# An antibody Fv against a HicA family toxin

The starting design was an antibody Fv set against a type II toxin-antitoxin system HicA family toxin from Gammaproteobacteria.

Target: MNAKLDIQKTIEQLQQRKTNLCCEEVKSLLQSLGFEVRDGNRGGHKIFVHRGLPSFLSSSFNCGHGKNPEIKPAYIGKIIQVLKQYHDELEAYLEKTS

Starting design: VH: EVQLVESGGGLVQPGRSLKLSCLASGSTLPIFSMKWIRQAPGKGLEWVASISSRSGSTYYADTVKGRFTISRDNARNTLYLQMTSLRSEDTALYYCAALAPVDDFPFKYFWGPGTVVTVSS VL: EIVLTQSPTTMAASPGEKVTLNCLASSSILSVTWYQQKSGASPKLWIYGTSNLASGVPNRFSGSGSGTSYSLAISSMEAEDVATYYCLHGDSGSPWTFGAGTKLELK

Predicted complex (target, then binder):
């Protein structure tokens, strides 16, 4: 994974494709930023955490039904908010771990 | 652990310029995002400007855009604030804050003691 | 864009009293950070991620809230708690936004 990933460009990509993103794309994108994505107790429920963000405990999203389902835009909005609010810490993490 | 020391403050007339410095020292730990925050006498904290880690992206409060320039010299671990067209409302104690690790993780913002800028005729 | 409104502006409390300081955000945010600033000193990180006490902060302090409503509480006021407390929110490409502060005094 390229440790020089631009968080602002990631946010822009998520905003542009908000109604057209699949679960595996979102999982892969979060993992590229150092998030760990775990399955929840219910089918489709995903939990993501980040060891470099002391102020962020966890957040979640649901995948739809079927093979590689699309994610509801409201969850993409929540993910964007996380990336925006912890931008400085995410940038520092990616630079330190590169 | 990281220590920050601001300098360059002083008494200046309106319309003049002043350059503030903030030296980061102590630990060999990397310094990431850095910011200037100010506090007018008897008032609250106000963010002034930010500079991102290595990308060098800069951000400014609306009250200082076009007049202040934030920059950094990573080789010297020094943050700068070039202030021009100073106004009486710029009178404040100017703090430097820098994002750095405590050990490996987590990251925290460390603050200096500040440097006083007084803009008065 | 986010405005943080702290209330009350000033509060006085006797030793042993419970204290609650409020921070209202203009729209929903994920968390707030609290700083304590004593007269003549730099601000100190006090509470981060809404509810996590910074190192060295006494357990009589707590933080809570979600969405737009956040608070800092002291279960039993002590003289050393006299300070101004600021809530803070930051966002990418956007400023750190501070509340105006609540000055806590000893009655």
């Amino acid at each position: 994974m390229n440790a020089k990933l631009d968080i602002q460009k990631t946010i822009e990509q998520l905003q542009q494709r908000k109604t057209n993103l699949c679960c595996e794309e979102v999982k892969s994108l979060l993992q590229s930023l150092g998030f760990e994505v775990r399955d929840g107790n219910r089918g489709g429920h995903k939990i993501f955490v980040h060891r470099g963000l002391p102020s962020f405990l966890s957040s979640s999203f649901n995948c739809g039904h079927g093979k590689n389902p699309e994610i509801k835009p409201a969850y993409i909005g929540k993910i964007i908010q996380v990336l925006k609010q912890y931008h400085d810490e995410l940038e520092a993490y990616l630079e330190k771990t590169s | 652990e990281v220590q920050l020391v601001e300098s360059g403050g002083g008494l200046v007339q309106p319309g003049r310029s002043l350059k503030l410095s903030c030296l980061a020292s102590g630990s060999t730990l990397p310094i990431f995002s850095m910011k200037w925050i100010r506090q007018a006498p008897g008032k609250g904290l106000e963010w002034v400007a930010s500079i991102s880690s290595r990308s060098g992206s800069t951000y400014y409060a609306d009250t200082v855009k076009g007049r202040f320039t934030i920059s950094r010299d990573n080789a010297r671990n020094t943050l700068y604030l070039q202030m021009t067209s100073l106004r009486s409302e710029d009178t404040a104690l100017y703090y430097c804050a820098a994002l750095a690790p405590v050990d490996d993780f987590p990251f925290k913002y460390f603050w200096g003691p500040g440097t006083v800028v007084t803009v008065s005729s | 864009e986010i405005v943080l409104t702290q209330s009350p502006t000033t509060m006085a409390a006797s030793p042993g009293e419970k204290v609650t300081l409020n921070c209202l955000a203009s729209s929903s945010i994920l968390s707030v950070t609290w700083y304590q600033q004593k007269s003549g000193a730099s601000p100190k990180l006090w509470i981060y991620g809404t509810s996590n006490l910074a190192s060295g902060v006494p357990n009589r302090f707590s933080g809570s809230g979600s969405g737009t409503s956040y608070s800092l509480a002291i279960s039993s006021m002590e003289a050393e708690d006299v300070a101004t407390y600021y809530c803070l929110h930051g966002d990418s490409g956007s400023p750190w936004t501070f509340g105006a502060g609540t000055k806590l005094e000893l009655k």

All structures and outcomes were computed, not measured, with the effect of each sequence change inferred from its predicted interface. Heavy and light chain residues carry the prefixes H: and L:, target residues carry none, and numbering runs sequentially along each chain.

The Fv lay along the helical surface from Q81 to K96. Near the middle, D88 formed a salt bridge with H:K35 and a hydrogen bond with H:Y109, with H:S33 and H:L99 alongside. On one side, H:F32, H:F105 and H:F107 covered the patch around A92, Y93 and K96, while H:S53 and H:R54 bonded to E95. On the other, L:L30 and L:S31 held Q85, and L:Y48 reached the loop residue P54.

Each variant was built on the best design so far, called the template, and compared with it.

## H:S33E and H:D103Q

H:S33E with H:D103Q sharply lowered predicted affinity. H:S33 had rested against D88, whereas H:D103 had no stable partner. The variant could not be placed reliably, so its contacts were unknown. A glutamate beside D88 would plausibly bring both crowding and charge repulsion.

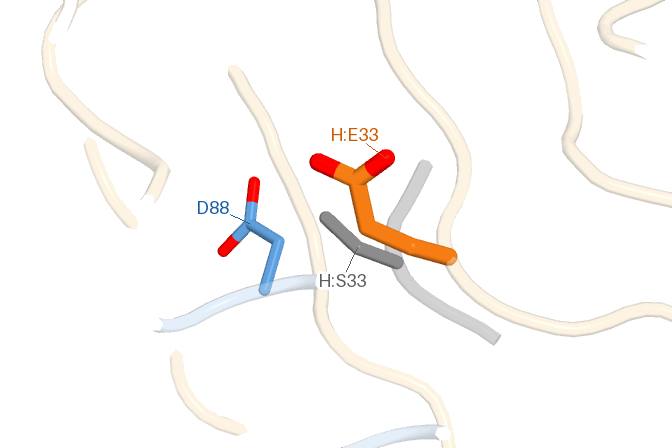
H:S33E is shown near D88 with the variant laid onto the earlier pose, the old side chain gray, the new one orange and the target blue. Throughout, dashed lines are the polar contacts of just the one model drawn; the discussion ignores those that don't recur across predictions.

## H:F32G, H:F105T and H:F107Y

The takeaway for H:F32G, H:F105T and H:F107Y was that predicted binding deteriorated. The phenylalanines had covered A92, Y93, E95 and K96. Glycine and threonine made no lasting contact, and the tyrosine kept only A92. The salt bridge from H:D104 to K96 also disappeared. Lost nonpolar coverage was the likely cost.

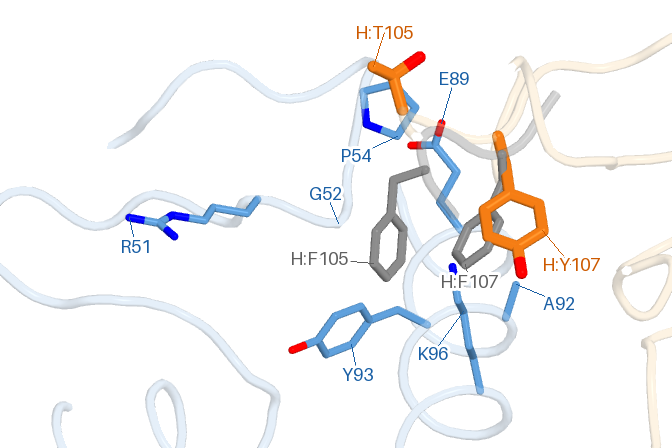
H:F107Y and H:F105T are shown with R51, G52, P54, E89, A92, Y93 and K96.

## H:R54K and L:G90S

H:R54K and L:G90S likely made the Fv a tighter binder, and the variant became the template. The lysine kept the positive charge near E95 but only grazed it, losing the arginine's backbone hydrogen bond. The serine, like the glycine, just brushed Q85. Elsewhere, L:S94 gained a hydrogen bond to D88, which may have outweighed the losses, including the H:S53 bond to E91.

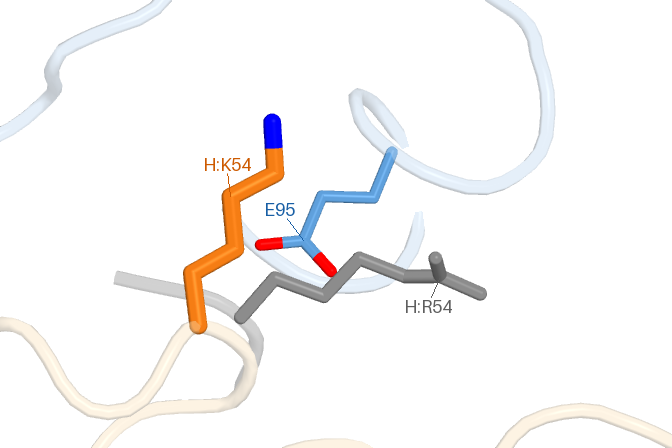
H:R54K is shown beside E95.

## H:P30R and H:F32Y

H:P30R with H:F32Y raised predicted affinity, and both were carried forward. The tyrosine preserved the ring contact with A92 and E95. The arginine lightly touched E95, where proline had no steady contact. A favorable charge near this acid may have helped, but the contacts explained little, and L:S31 even lost its hydrogen bonds to Q85.

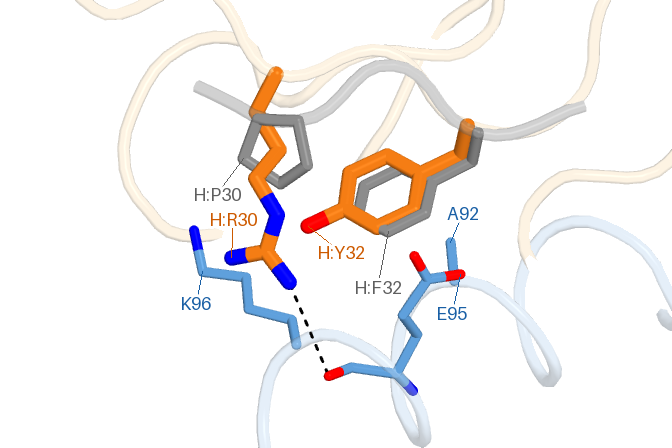
H:F32Y and H:P30R are shown with A92, E95 and K96.

## L:I29V and L:D91Y

With L:I29V and L:D91Y, modelled binding deteriorated. Valine skimmed Q81 and Q85 as isoleucine had. The tyrosine lay against K84 and Q85, which aspartate had only grazed, and L:S31 regained its bonds to Q85. These added contacts did not account for the decline.

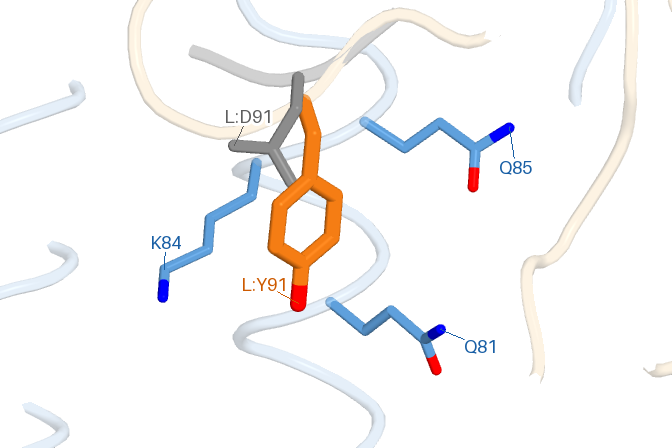
L:D91Y is shown with Q81, K84 and Q85.

## H:S53V and H:K108R

H:S53V and H:K108R likely left the Fv a looser binder than the template. The serine had donated a hydrogen bond to E95, which a valine side chain cannot do, and the contact vanished. Neither lysine nor arginine at H:108 engaged the target consistently. The missing hydroxyl was the simplest explanation, though it was not tested alone.

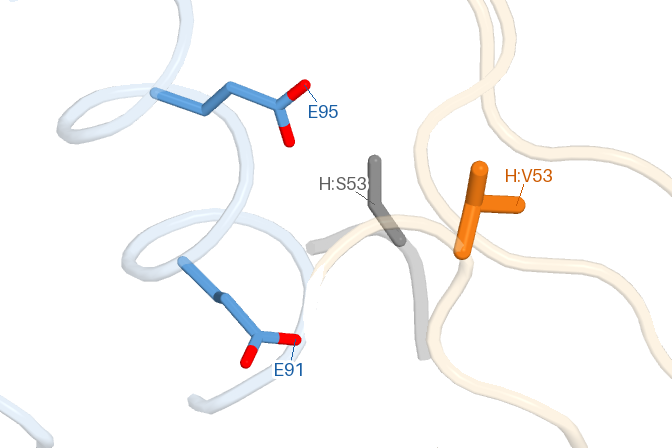
H:S53V is shown with E91 and E95.

## H:K108R and L:I29V

Pairing H:K108R with L:I29V lowered predicted affinity. H:108 remained without a partner, L:29 still brushed Q81 and Q85, and L:S31 recovered its bonds to Q85. The contacts offered no explanation; even conservative substitutions may affect how a loop is supported.

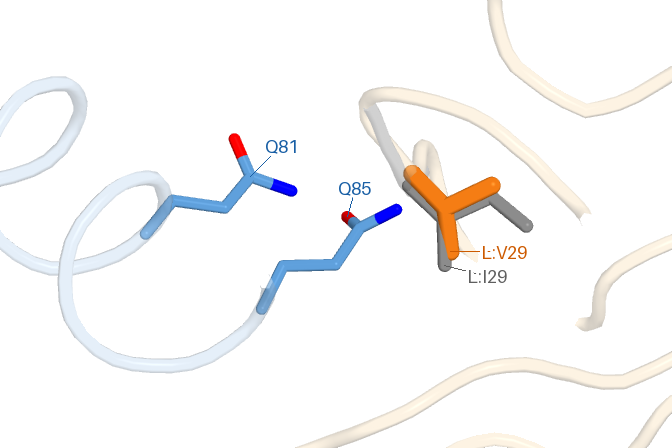
L:I29V is shown with Q81 and Q85.

## H:K35M and L:H89M

For H:K35M and L:H89M, the prediction was a severe loss of binding. The lysine had paired with D88 and the histidine had rested on Q85; with methionines, no dependable pose emerged. Methionine approximates lysine's shape without its charge, so it may have left D88 enclosed without a countercharge.

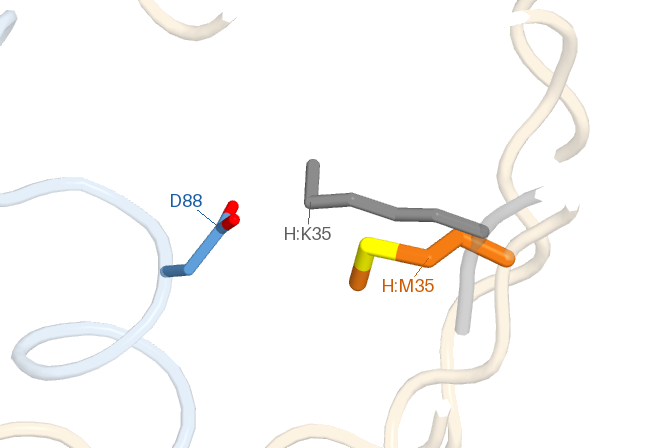
H:K35M is shown near D88, with the variant laid onto the earlier pose.

## H:F105R and H:F107Y

H:F105R and H:F107Y were expected to loosen binding relative to the template. H:F105 had lain against R51, Y93 and K96, whereas the arginine met P54 and formed a salt bridge with E89. The tyrosine kept A92 and Y93, exchanging K96 for P54. The new ion pair apparently did not repay the lost ring contacts with Y93 and the long side chain of K96.

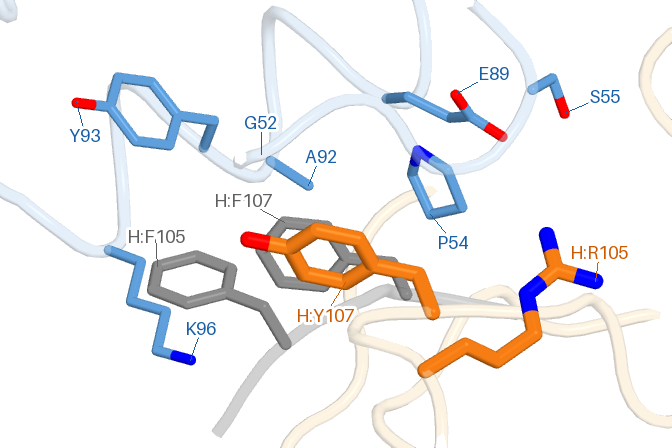
H:F107Y and H:F105R are shown with G52, P54, S55, E89, A92, Y93 and K96.

## L:S31L and L:D91Y

L:S31L with L:D91Y greatly lowered predicted affinity. Leucine replaced the serine's hydrogen bond to Y86 with nonpolar contact. The tyrosine went beyond the aspartate's light touch, lying against K84 and Q85 and hydrogen bonding to Q81 and K84. Since the earlier L:D91Y variant had fallen less, the loss of the small polar side chain at L:31 was the stronger suspect.

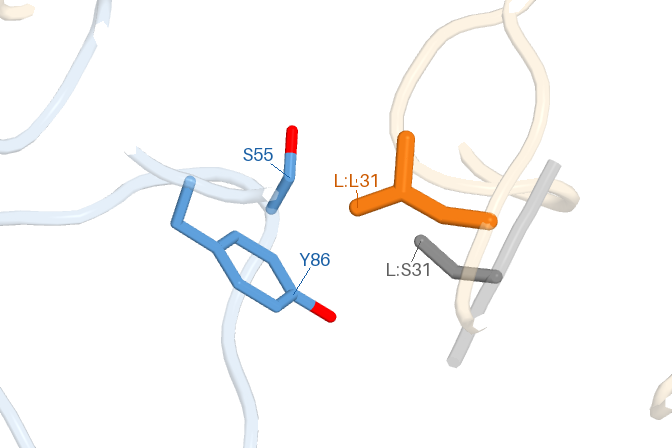
L:S31L is shown with S55 and Y86.

## L:N52K, L:H89N and L:D91Y

The takeaway for L:N52K, L:H89N and L:D91Y was that predicted binding improved, and all three entered the template. The lysine hydrogen bonded to the backbone of P54, a residue the shorter asparagine had only grazed. At L:89, asparagine turned simple contact with Q85 into a hydrogen bond, as suits two amides. The tyrosine now lay against Q81.

L:S90 also gained a bond to the Q85 backbone, while L:S28 lost its bond to Q81 and L:S92 its hold on K84. Because L:D91Y had appeared in poorer variants too, the gain could be assigned only to the combination.

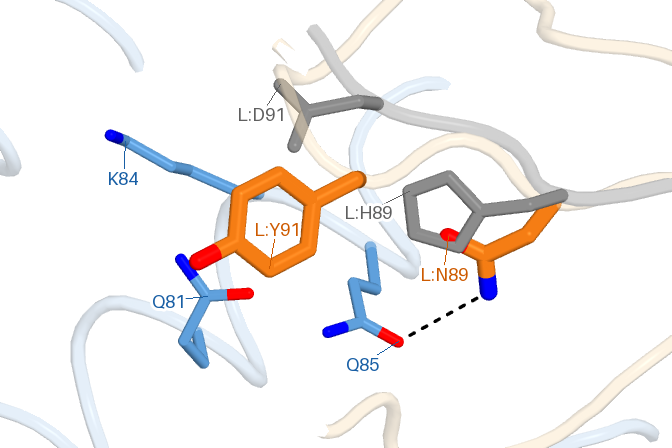
L:D91Y and L:H89N are shown with Q81, K84 and Q85.

## H:S33T and H:Y109L

H:S33T and H:Y109L likely made the Fv a much looser binder. Both original residues had met D88, and the variant found no reliable placement. Leucine could not supply the tyrosine's hydrogen bond, and threonine's extra methyl group may have crowded the site.

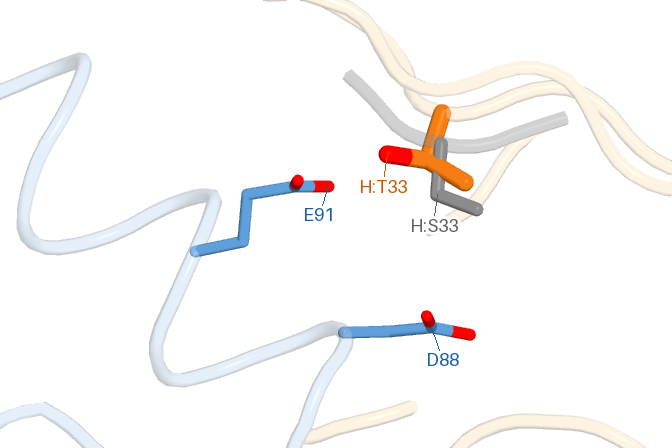
H:S33T is shown near D88 and E91, with the variant laid onto the earlier pose.

## H:K35R and L:S90Y

H:K35R with L:S90Y cut predicted affinity steeply. The lysine had paired with D88 and the serine had bonded to the Q85 backbone, but the variant's pose was too uncertain to read. Arginine preserved the charge, so the added bulk of either replacement, or both, was the more plausible problem.

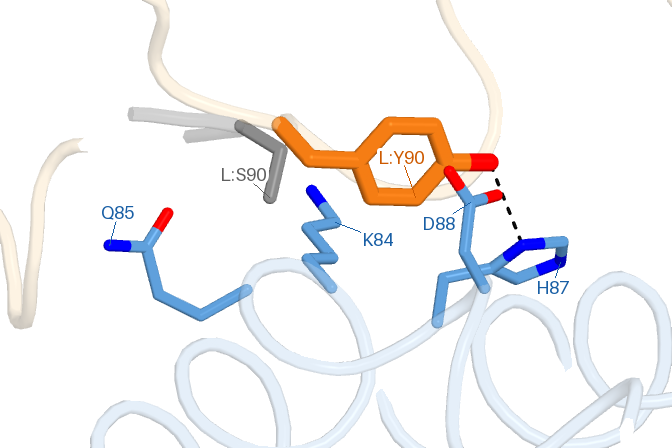
L:S90Y is shown with K84, Q85, H87 and D88.

## H:Y32T, L:L30Y and L:G49R

With H:Y32T, L:L30Y and L:G49R, modelled binding deteriorated drastically. No trustworthy pose remained. In the template, H:Y32 had covered A92 and E95, L:L30 had nestled among Q81, V82, Q85 and Y86, and the L:G49 backbone had bonded to S55. The variant removed a ring at one site and may have overfilled the other two.

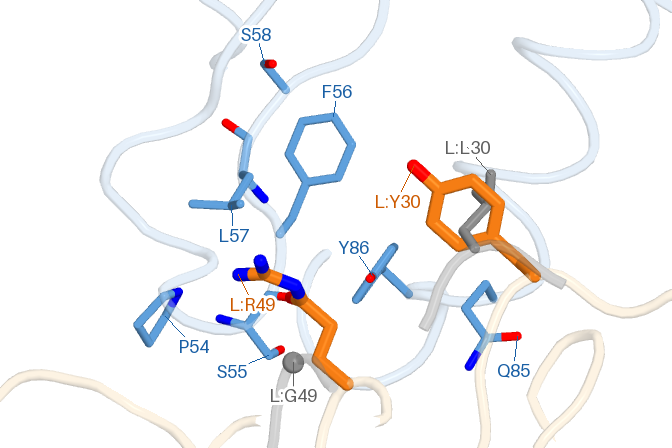
L:L30Y and L:G49R are shown with P54, S55, F56, L57, S58, Q85 and Y86.

## L:N89R and L:S90T

L:N89R and L:S90T likely loosened binding. Asparagine and serine had both hydrogen bonded to Q85, whereas their replacements only skimmed it, and L:G49 lost its bond to S55. Both new side chains could still donate hydrogen bonds, which suggested that length and shape mattered as well as polarity.

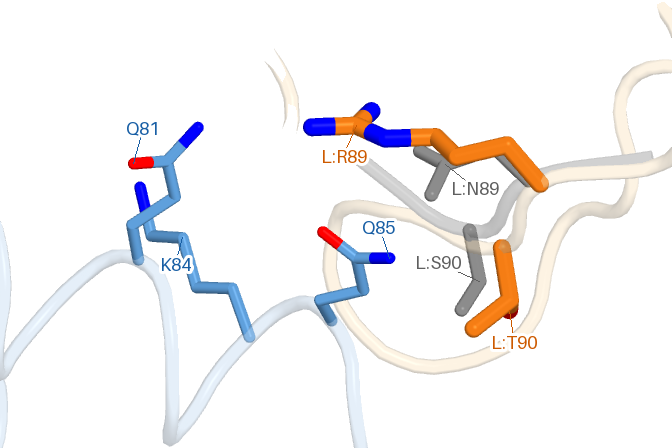
L:S90T and L:N89R are shown with Q81, K84 and Q85.

## H:Y32A, H:S53D and H:F105I

H:Y32A, H:S53D and H:F105I greatly reduced predicted affinity. Aspartate put a negative charge beside E95, where serine had made a hydrogen bond. Isoleucine lost the ring's contacts with Y93 and K96, and alanine met E91 and E95 instead of A92 and E95. The Fv shifted, breaking the salt bridge from H:K35 to D88. Repulsion and lost aromatic surface may both have contributed.

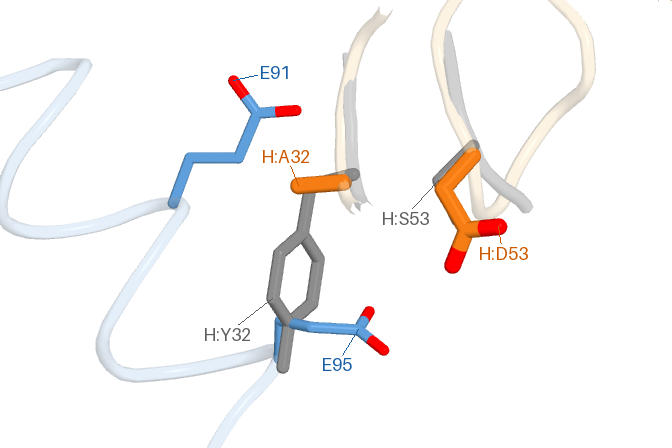
H:Y32A and H:S53D are shown with E91 and E95, with the old binder laid onto the new pose.

## H:S33F and L:N89H

For H:S33F and L:N89H, predicted binding fell a long way. The phenylalanine touched E91 as well as D88, placing a large nonpolar ring against acidic residues. The restored histidine rested on Q85 without the asparagine's hydrogen bond. H:S57 and H:Y59 newly reached K4, but the bonds from H:K54 to E95 and L:G49 to S55 were lost, suggesting a disturbed fit.

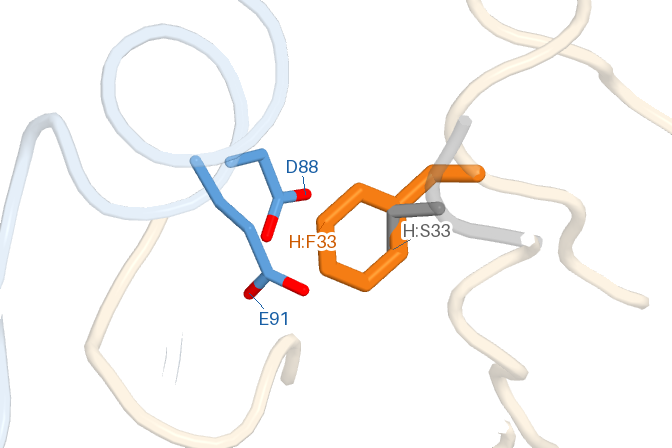
H:S33F is shown with D88 and E91.

## The final design

The best design was the template established by L:N52K, L:H89N and L:D91Y, which also carried H:P30R, H:F32Y, H:R54K and L:G90S. Its interface was modelled with confidence, and its predicted binding was far better than at the start.

Final design: VH: EVQLVESGGGLVQPGRSLKLSCLASGSTLRIYSMKWIRQAPGKGLEWVASISSKSGSTYYADTVKGRFTISRDNARNTLYLQMTSLRSEDTALYYCAALAPVDDFPFKYFWGPGTVVTVSS VL: EIVLTQSPTTMAASPGEKVTLNCLASSSILSVTWYQQKSGASPKLWIYGTSKLASGVPNRFSGSGSGTSYSLAISSMEAEDVATYYCLNSYSGSPWTFGAGTKLELK

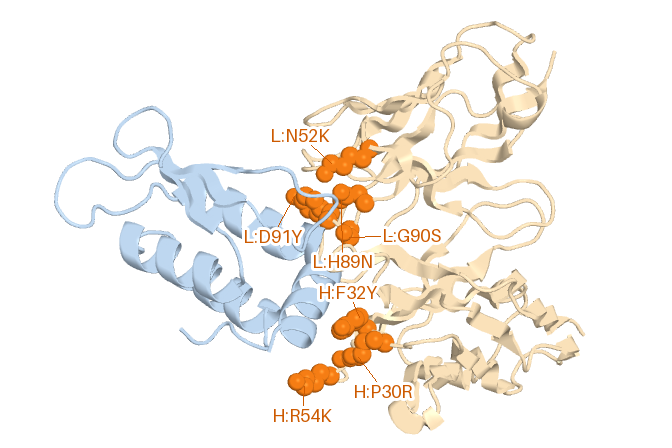
The final complex is shown with the target pale blue, the binder pale orange and the side chains that differ from the start as orange spheres.

## What the target wanted from a binder

No substitution was tested alone, so these preferences remained inferences. The predictions favored surrounding D88 with a lysine at H:35, hydroxyl groups at H:109 and L:94, and a small serine at H:33. Every variant that altered H:33, H:35 or H:109 fared far worse.

Around A92, Y93 and K96, they favored aromatic rings, with tyrosine at H:32 and phenylalanines at H:105 and H:107. E95 suited a hydrogen bond donor at H:53 and basic neighbors at H:30 and H:54.

Around Q85 and Y86, they favored leucine at L:30 and compact polar side chains, namely serine at L:31 and L:90 and asparagine at L:89. Tyrosine at L:91 was favored only alongside L:N89 and L:K52. The P54 and S55 loop was met by L:Y48, the backbone of L:G49 and the long reach of L:K52.

The predictions argued against placing acids beside D88 or E95, stripping the aromatic cover, or enlarging the small residues that sat close to the target, even where a larger side chain added contacts.